The target is a nucleotidyltransferase family protein from the Terrabacteria group.

Target sequence: MDVEKKLSVLSKIGKALNENNIVWAVGGSLLLYLKGKADVFQDIDIMAMEDHIKELKKILQQYGDLELPNPNVRYKTRHFLEFTIDEVDVDVMAGFVIIHKGKEYDCSLHPESITEHLLINDVYIPLQSLTEWRRYYALMGRTEKVEMIDR

Starting nanobody, numbered sequentially like the target: QVQLVESGGGVVQTGDSLMLSCTVSGHPFSLYSMGWFRQTPRKQREFVAAISPSGILQIYGNSVKGRFTVSRDNAKNMVYLRMNSLKPEDTAVYFCAVNRRPGLLGTGPDNYAYWGQGTQVTVSS

Here is the predicted structure of the unmutated complex.
Amino acid sequence: MDVEKKLSVLSKIGKALNENNIVWAVGGSLLLYLKGKADVFQDIDIMAMEDHIKELKKILQQYGDLELPNPNVRYKTRHFLEFTIDEVDVDVMAGFVIIHKGKEYDCSLHPESITEHLLINDVYIPLQSLTEWRRYYALMGRTEKVEMIDR
Amino acid sequence: QVQLVESGGGVVQTGDSLMLSCTVSGHPFSLYSMGWFRQTPRKQREFVAAISPSGILQIYGNSVKGRFTVSRDNAKNMVYLRMNSLKPEDTAVYFCAVNRRPGLLGTGPDNYAYWGQGTQVTVSS
């Protein structure tokens, strides 16, 4: 999938989320890609405020299909939505929770931590920080991702 | 062999507009994203703008707040940065850069392999 196509989908949904006052930010491998720490990303990974997730769901369903939940998989993250929009996979998390050595770590999005934006196709795209995601990847045991950030 | 030459810098007043140009030679320019960065003596290079190979997708840093426009002319191997409503905070050396691989698009200096020498922009109050 062409990066231009994926980022066009990001800007399209981002415009809709912004116009409806949804608090959200880009995370995961897309964040690393945009910050120059990764050469590839697959899905658009976004985080949203937990109390916005029902409205976010309605908004994004106008643009693409919500995937059915996998009944054999249990997530500690309180909301995990998977969309396909223009053939691009979009993952949305709210109430993000990481299990590390048997303990739960609440890594939910806080609006005050959103301090960086990019303007992509005239749409403001809020970003989570590399510092936050370094911590999240360390808790996940994703040492390869931690090393990518530290390079 | 690969050369990037910036031009168009200078001294302007707050509120003025300025257009920077960058000519790229010795490179298959049309296959690569281009970036603009700026640097002051106290800081690392700050991302200003990036533009995809086709020119369809543009990315801007937070500090330019829709005041700057990046564009490219692939027939002339040129990339441009139009800077409007300039502020003293925009005073810096401005660099153009070529992304290190085809198909990459990003905002970090580590994304870019070839850099120009820079052009000074000074915005007086």
């Amino acid at each position: 999938m062409d990066v231009e196509k994926k980022l066009s989908v990001l800007s399209k949904i981002g415009k809709a989320l912004n116009e409806n006052n949804i608090v959200w930010a880009v995370g995961g491998s897309l964040l690393l890609y945009l910050k120059g720490k990764a050469d590839v990303f697959q899905d658009i990974d976004i985080m949203a405020m937990e109390d916005h997730i029902k409205e976010l769901k309605k908004i994004l369903q106008q643009y693409g299909d919500l995937e059915l939940p996998n009944p054999n998989v249990r997530y500690k993250t309180r909301h995990f939505l998977e969309f396909t929009i223009d053939e691009v996979d979009v993952d949305v998390m709210a109430g993000f929770v990481i299990i590390h050595k048997g303990k739960e770590y609440d890594c939910s999005l806080h609006p005050e931590s959103i301090t960086e934006h990019l303007l992509i196709n005239d749409v403001y795209i809020p970003l989570q920080s590399l510092t936050e995601w370094r911590r999240y990847y360390a808790l996940m045991g994703r040492t390869e991702k931690v090393e990518m950030i530290d390079r | 062999q690969v050369q990037l030459v910036e031009s168009g810098g200078g001294v302007v007043q707050t509120g003025d507009s300025l257009m920077l140009s960058c000519t790229v030679s010795g490179h298959p320019f049309s296959l690569y994203s281009m970036g603009w960065f700026r640097q002051t003596p106290r800081k690392q290079r700050e991302f200003v703008a990036a533009i995809s190979p086709s020119g369809i997708l543009q990315i801007y840093g937070n500090s330019v707040k829709g005041r700057f426009t990046v564009s490219r002319d692939n027939a002339k191997n040129m990339v441009y940065l139009r800077m409007n409503s300039l502020k003293p905070e925009d005073t810096a050396v401005y660099f153009c850069a070529v992304n290190r691989r085809p198909g990459l698009l990003g905002t970090g200096p580590d994304n870019y392999a070839y850099w120009g020498q820079g052009t000074q922009v000074t915005v007086s109050s």

All structures and outcomes here are a model's predictions, plausible but untested by experiment.

What happens with p.Leu104Lys in the binder's CDR3? The candidate scores below the starting design, which serves as the template. Leu104 rests against the target's Tyr33 and Asp39, whereas the lysine version has no reliable placement on the target. A positive charge might seem to suit Asp39, but leucine's branched, nonpolar surface may be the better partner for the tyrosine ring.

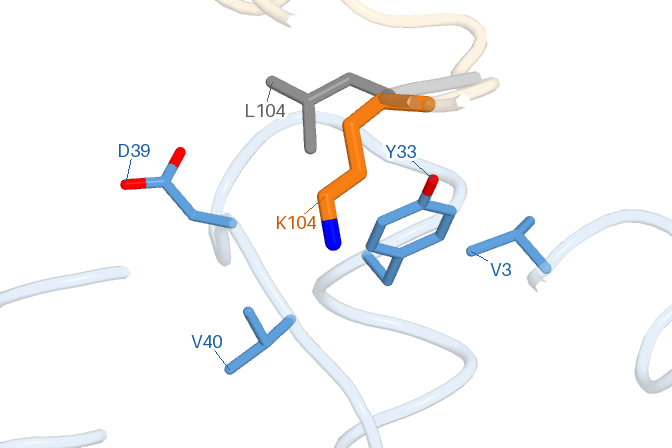
The p.Leu104Lys edit near target Val3, Tyr33, Asp39 and Val40, with the old side chain gray, the new one orange and the target's residues blue. Dashes in these pictures mark polar contacts in a single prediction; only those that persist from model to model count as bonds in the text.

How does the binder fare with p.Leu57Arg in CDR2 plus p.Arg100Lys and p.Leu105Trp in CDR3? It is predicted to bind worse, so the template stays. In the template, Leu57 lies against target Glu4, Leu7 and Ile120, Arg100 forms a salt bridge with target Asp39, and Leu105 makes a backbone hydrogen bond to target Tyr33. The candidate's position is uncertain. Arginine may sit poorly beside the nonpolar Leu7 and Ile120, though any of these edits could be responsible.

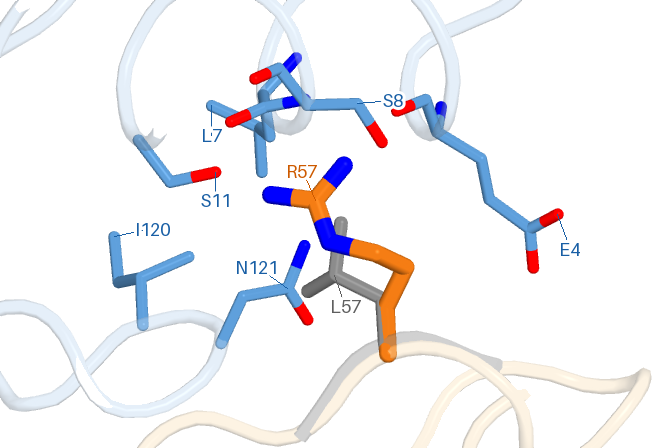
The p.Leu57Arg edit, overlaid on the template's pose, near target Glu4, Leu7 and Ile120.

What does p.Gly106Glu do in CDR3? It is predicted to be harmful and is dropped. Gly106 only grazes target Tyr33 and Leu34, yet with glutamate the model cannot place the binder confidently. The loop may need glycine's small size or backbone freedom here.

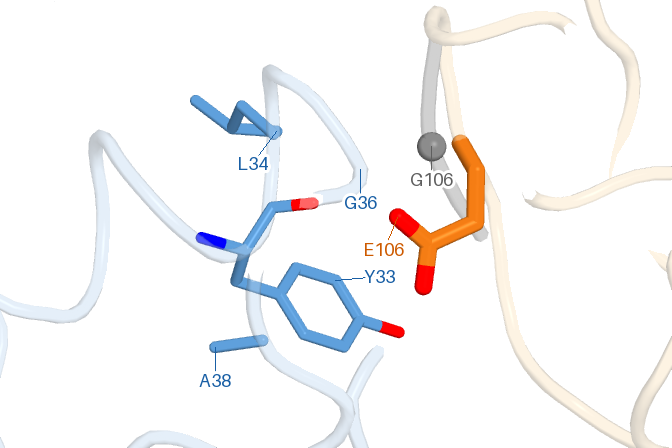
The p.Gly106Glu edit, overlaid on the template's pose, near target Tyr33 and Leu34.

What about pairing p.Gly103Leu with p.Asp110Asn, both in CDR3? The pair is inferior by the score and is set aside. In the template, Gly103 brushes target Val3 and Tyr33, and Asp110 brushes target Gly36 and Lys37. The candidate has no dependable pose. Lost flexibility or the loss of a negative charge near Lys37 could matter, but such faint contacts do not settle the cause.

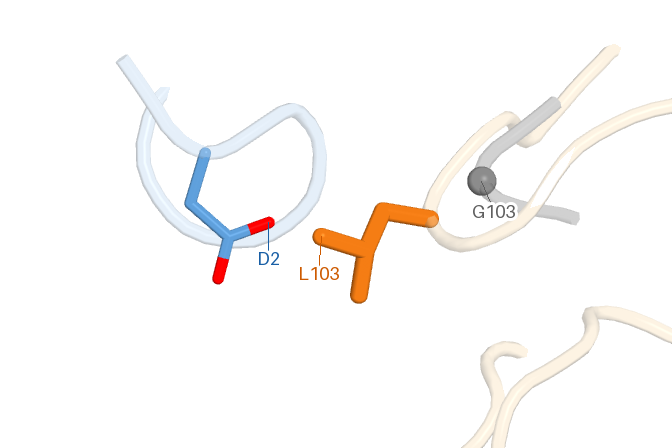
The p.Gly103Leu edit with target Asp2.

How do the CDR3 edits p.Arg101Ala and p.Leu104Ile work together? They are predicted to impair binding, and neither is kept. Alanine cannot reproduce Arg101's salt bridge with target Asp39, while isoleucine reshapes the side chain lying against target Tyr33 and Asp39. The binder's placement becomes unclear, and the effects of charge and shape cannot be separated.

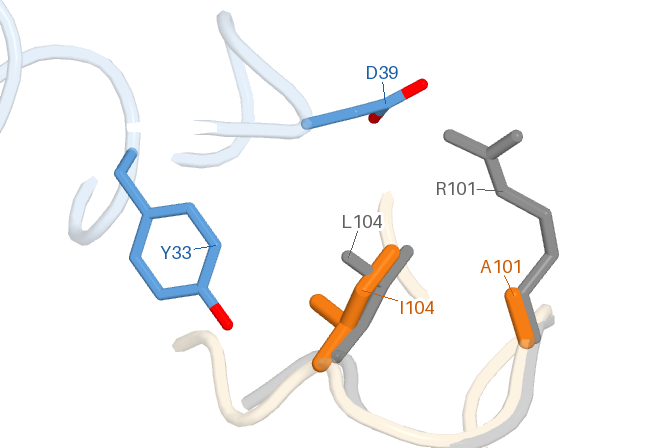
The p.Arg101Ala and p.Leu104Ile edits, overlaid on the template's pose, near target Tyr33 and Asp39.

What comes of p.Thr107Val in CDR3? This candidate scores far above the template and replaces it. Valine has roughly threonine's shape, with a methyl in place of the hydroxyl. It gives up the side-chain hydrogen bond to the backbone of target Leu34, but keeps the backbone-to-backbone bond with that residue and the contact with target Leu118. A wholly nonpolar side chain probably suits these leucines better. Nearby, the binder's Asp110 gains a salt bridge with target Lys37, and its Asn111 gains a hydrogen bond to the backbone of target Gly36.

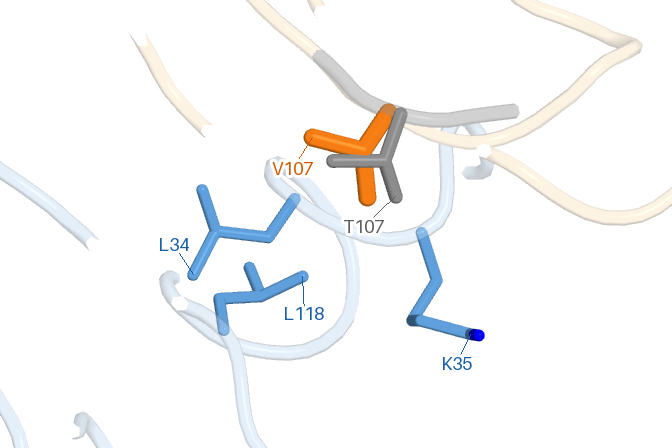
The p.Thr107Val edit near target Leu34, Lys35 and Leu118.

What if p.Ile56Asp in CDR2 is combined with p.Arg101Lys in CDR3? The combination is predicted to improve binding and becomes the template. Ile56 has no consistent contact with the target, and aspartate there only skims target Asn121. Lysine preserves the salt bridge with target Asp39, and the binder's Leu105 gains contact with target Glu4. These modest changes do not reveal which edit helps.

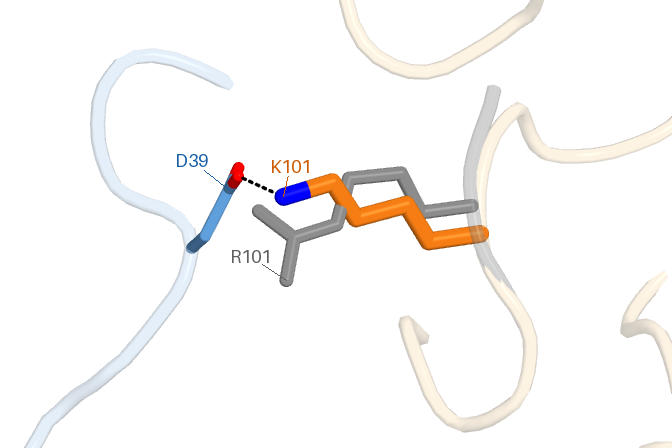
The p.Arg101Lys edit with target Asp39.

How is p.Gly106Ser received in CDR3? It is predicted to bind far worse, leaving the template unchanged. Glycine's light touch on target Tyr33 and Leu34 gives way to an uncertain pose, as it does with glutamate. Since serine is small and uncharged, the likely problem is having a side chain here at all, whether through crowding or a restricted backbone.

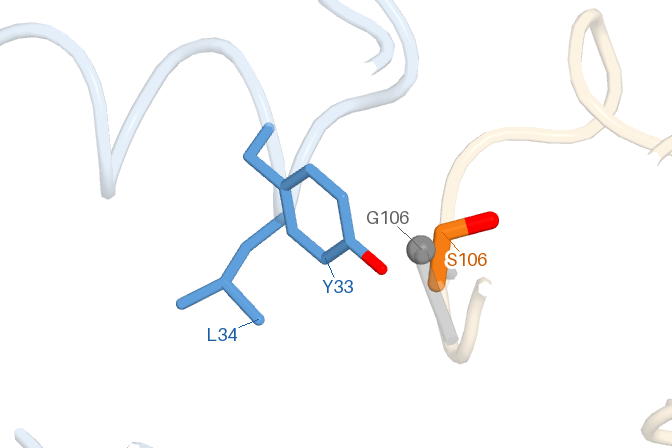
The p.Gly106Ser edit, overlaid on the template's pose, near target Tyr33 and Leu34.

And what of p.Gly106Ser together with p.Gln58Thr in CDR2? This candidate falls far below the template in score and is discarded. In the template, Gln58 bonds backbone to backbone with target Asn121 and Gly106 sits by target Tyr33 and Leu34, but the candidate cannot be placed with confidence. Serine alone has a similar effect, so the result says little about threonine.

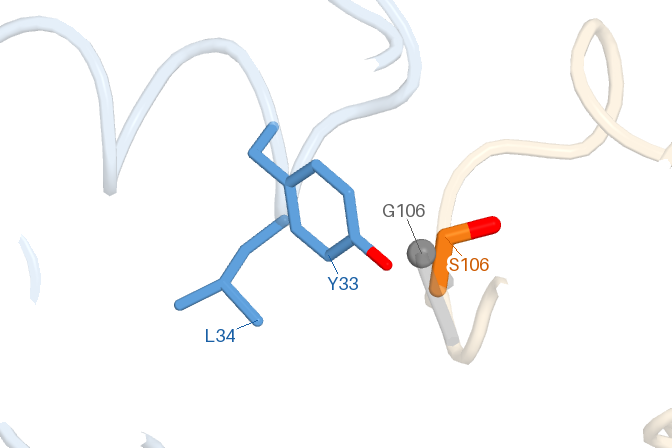
The p.Gly106Ser edit of this pair, overlaid on the template's pose, beside target Tyr33 and Leu34.

What results when p.Gln58Thr is joined by p.Leu104Gly and p.Gly108Ala in CDR3? The trio is superior by the score, and all three edits enter the template. Thr58 keeps the backbone pairing with target Asn121 and adds another hydrogen bond to it. Ala108 presses against target Lys35, which glycine only approaches. Gly104 surrenders leucine's contact with target Asp39 and just grazes target Tyr33.

There are apparent costs: the binder's Lys101 and Asp110 lose their salt bridges with target Asp39 and Lys37, and its Asp56 comes near the like-charged target Glu4. No single edit can be credited, but those salt bridges and the leucine at 104 seem dispensable in this setting.

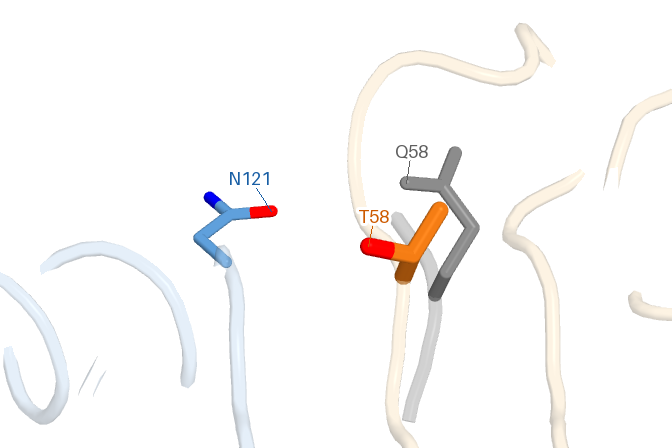
The p.Gln58Thr edit with target Asn121.

What is the effect of p.Ser52Thr in CDR2? It is predicted to be very harmful and is not adopted. Ser52 both touches target Glu4 and hydrogen bonds to it, while threonine keeps only the touch. The binder's framework Asn62 also loses its hydrogen bond to the backbone of target His117. The added methyl may turn the hydroxyl away from Glu4 and nudge the binder out of alignment.

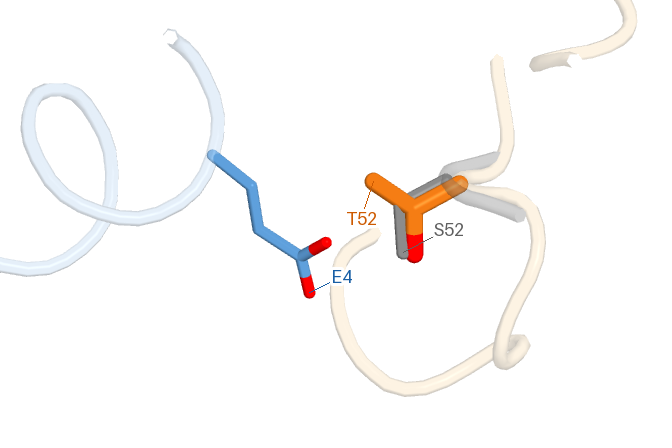
The p.Ser52Thr edit with target Glu4.

How does CDR3 respond to p.Gly104Leu, p.Leu105Gly and p.Gly106Glu together? The candidate is far inferior by the score, so the template stands. Leucine returns to position 104, near target Tyr33, but glycine at 105 removes the side chain that covers target Val3, Glu4 and Leu7. No trustworthy pose emerges. Glutamate at 106 is already unfavorable alone, so the cost of moving the leucine cannot be isolated.

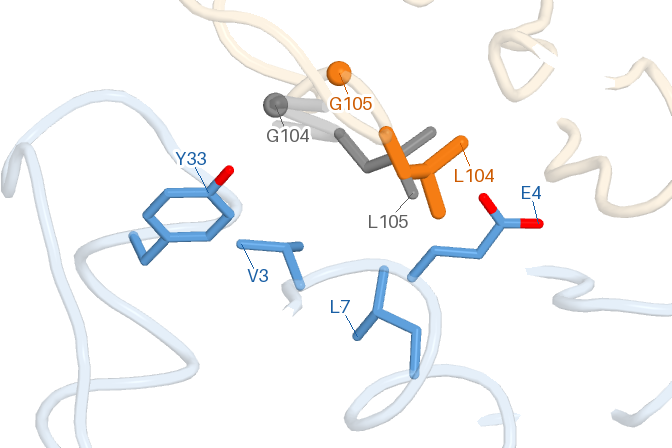
The p.Gly104Leu and p.Leu105Gly edits, overlaid on the template's pose, near target Val3, Glu4, Leu7 and Tyr33.

What do p.Arg100Asn and p.Gly104Phe do to the same loop? They are predicted to impair binding severely and are left out. Asn100 loses arginine's salt bridge with target Asp39 and finds no lasting partner. Phe104 does settle against target Tyr33 and Asp39, but the binder's Leu105 loses contact with target Val3 and Glu4, and its Ala108 with target Lys35. The ring may displace the loop, the missing charge may loosen it, or both.

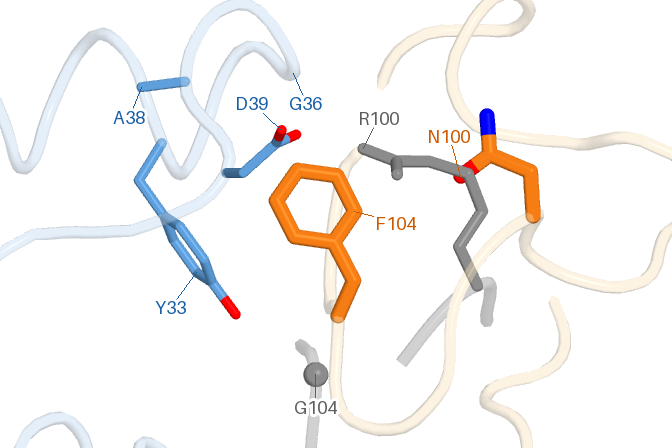
The p.Arg100Asn and p.Gly104Phe edits near target Tyr33, Gly36, Ala38 and Asp39.

Where does p.Leu105Ala in CDR3 lead? It scores far below the template, which is retained. Leu105 lies along target Val3, Glu4 and Leu7 and makes a backbone hydrogen bond to target Tyr33, whereas alanine holds none of these contacts steadily. The whole binder shifts, with its Ser52 losing target Glu4 and its Leu57 losing target Ile120. Leucine's nonpolar bulk therefore appears to anchor more than its own loop.

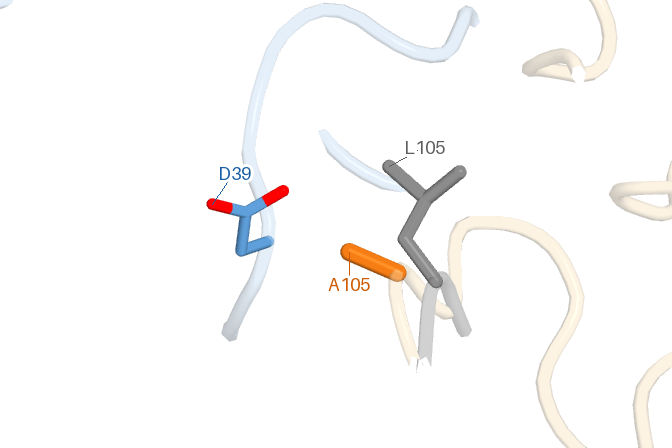
The p.Leu105Ala edit near target Asp39, with the old binder overlaid on the new pose.

What follows from p.Thr58Ile in CDR2? It is predicted to be harmless, scoring about level with the template, which keeps threonine. The hydrogen bonds with target Asn121 persist, although the binder's Leu57 loses contact with that residue. Position 58 seems to work mainly through its backbone, which would explain why glutamine, threonine and isoleucine all maintain the pairing.

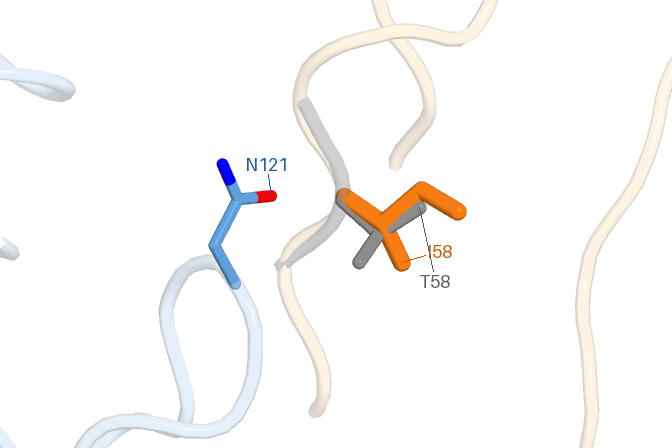
The p.Thr58Ile edit with target Asn121.

The best design overall carries p.Ile56Asp, p.Gln58Thr, p.Arg101Lys, p.Leu104Gly, p.Thr107Val and p.Gly108Ala. It scores far above the starting nanobody, and its interface is predicted with confidence.

Final sequence: QVQLVESGGGVVQTGDSLMLSCTVSGHPFSLYSMGWFRQTPRKQREFVAAISPSGDLTIYGNSVKGRFTVSRDNAKNMVYLRMNSLKPEDTAVYFCAVNRKPGGLGVAPDNYAYWGQGTQVTVSS

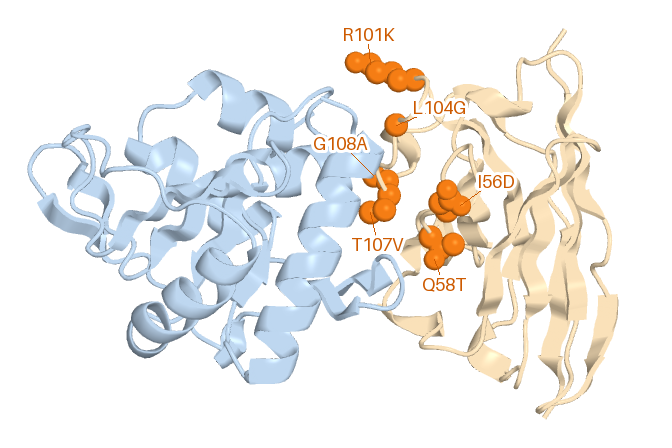
The final complex, with the target pale blue, the binder pale orange and the side chains that differ from the start as orange spheres.

What, then, does this target want from a binder? The predictions favor nonpolar side chains against its helices and the adjoining strand. Leucine at binder position 105 covers target Val3, Glu4 and Leu7, and valine at 107 meets target Leu34 and Leu118. The binder's Leu57 reaches target Leu7 and Ile120, while its Phe47 and Ile59 also contact Leu118, though none of these three is varied alone.

Among polar contacts, the predictions favor serine at binder position 52 for its hydrogen bond to target Glu4. The best design also keeps Arg100 paired with target Asp39, Asn62 bonded to target His117, and backbone pairing from binder positions 58 and 60 to target Asn121 and Leu119. Position 58 accepts threonine or isoleucine about equally. Small residues at 104 and 108 are favored as part of a combination.

The predictions argue against replacing the binder's Gly106, shortening Leu105, adding a methyl to Ser52, restoring the hydroxyl at 107 or putting lysine at 104. Removing the positive charge at 100 or 101 is also suspect, though that evidence comes only from combined edits.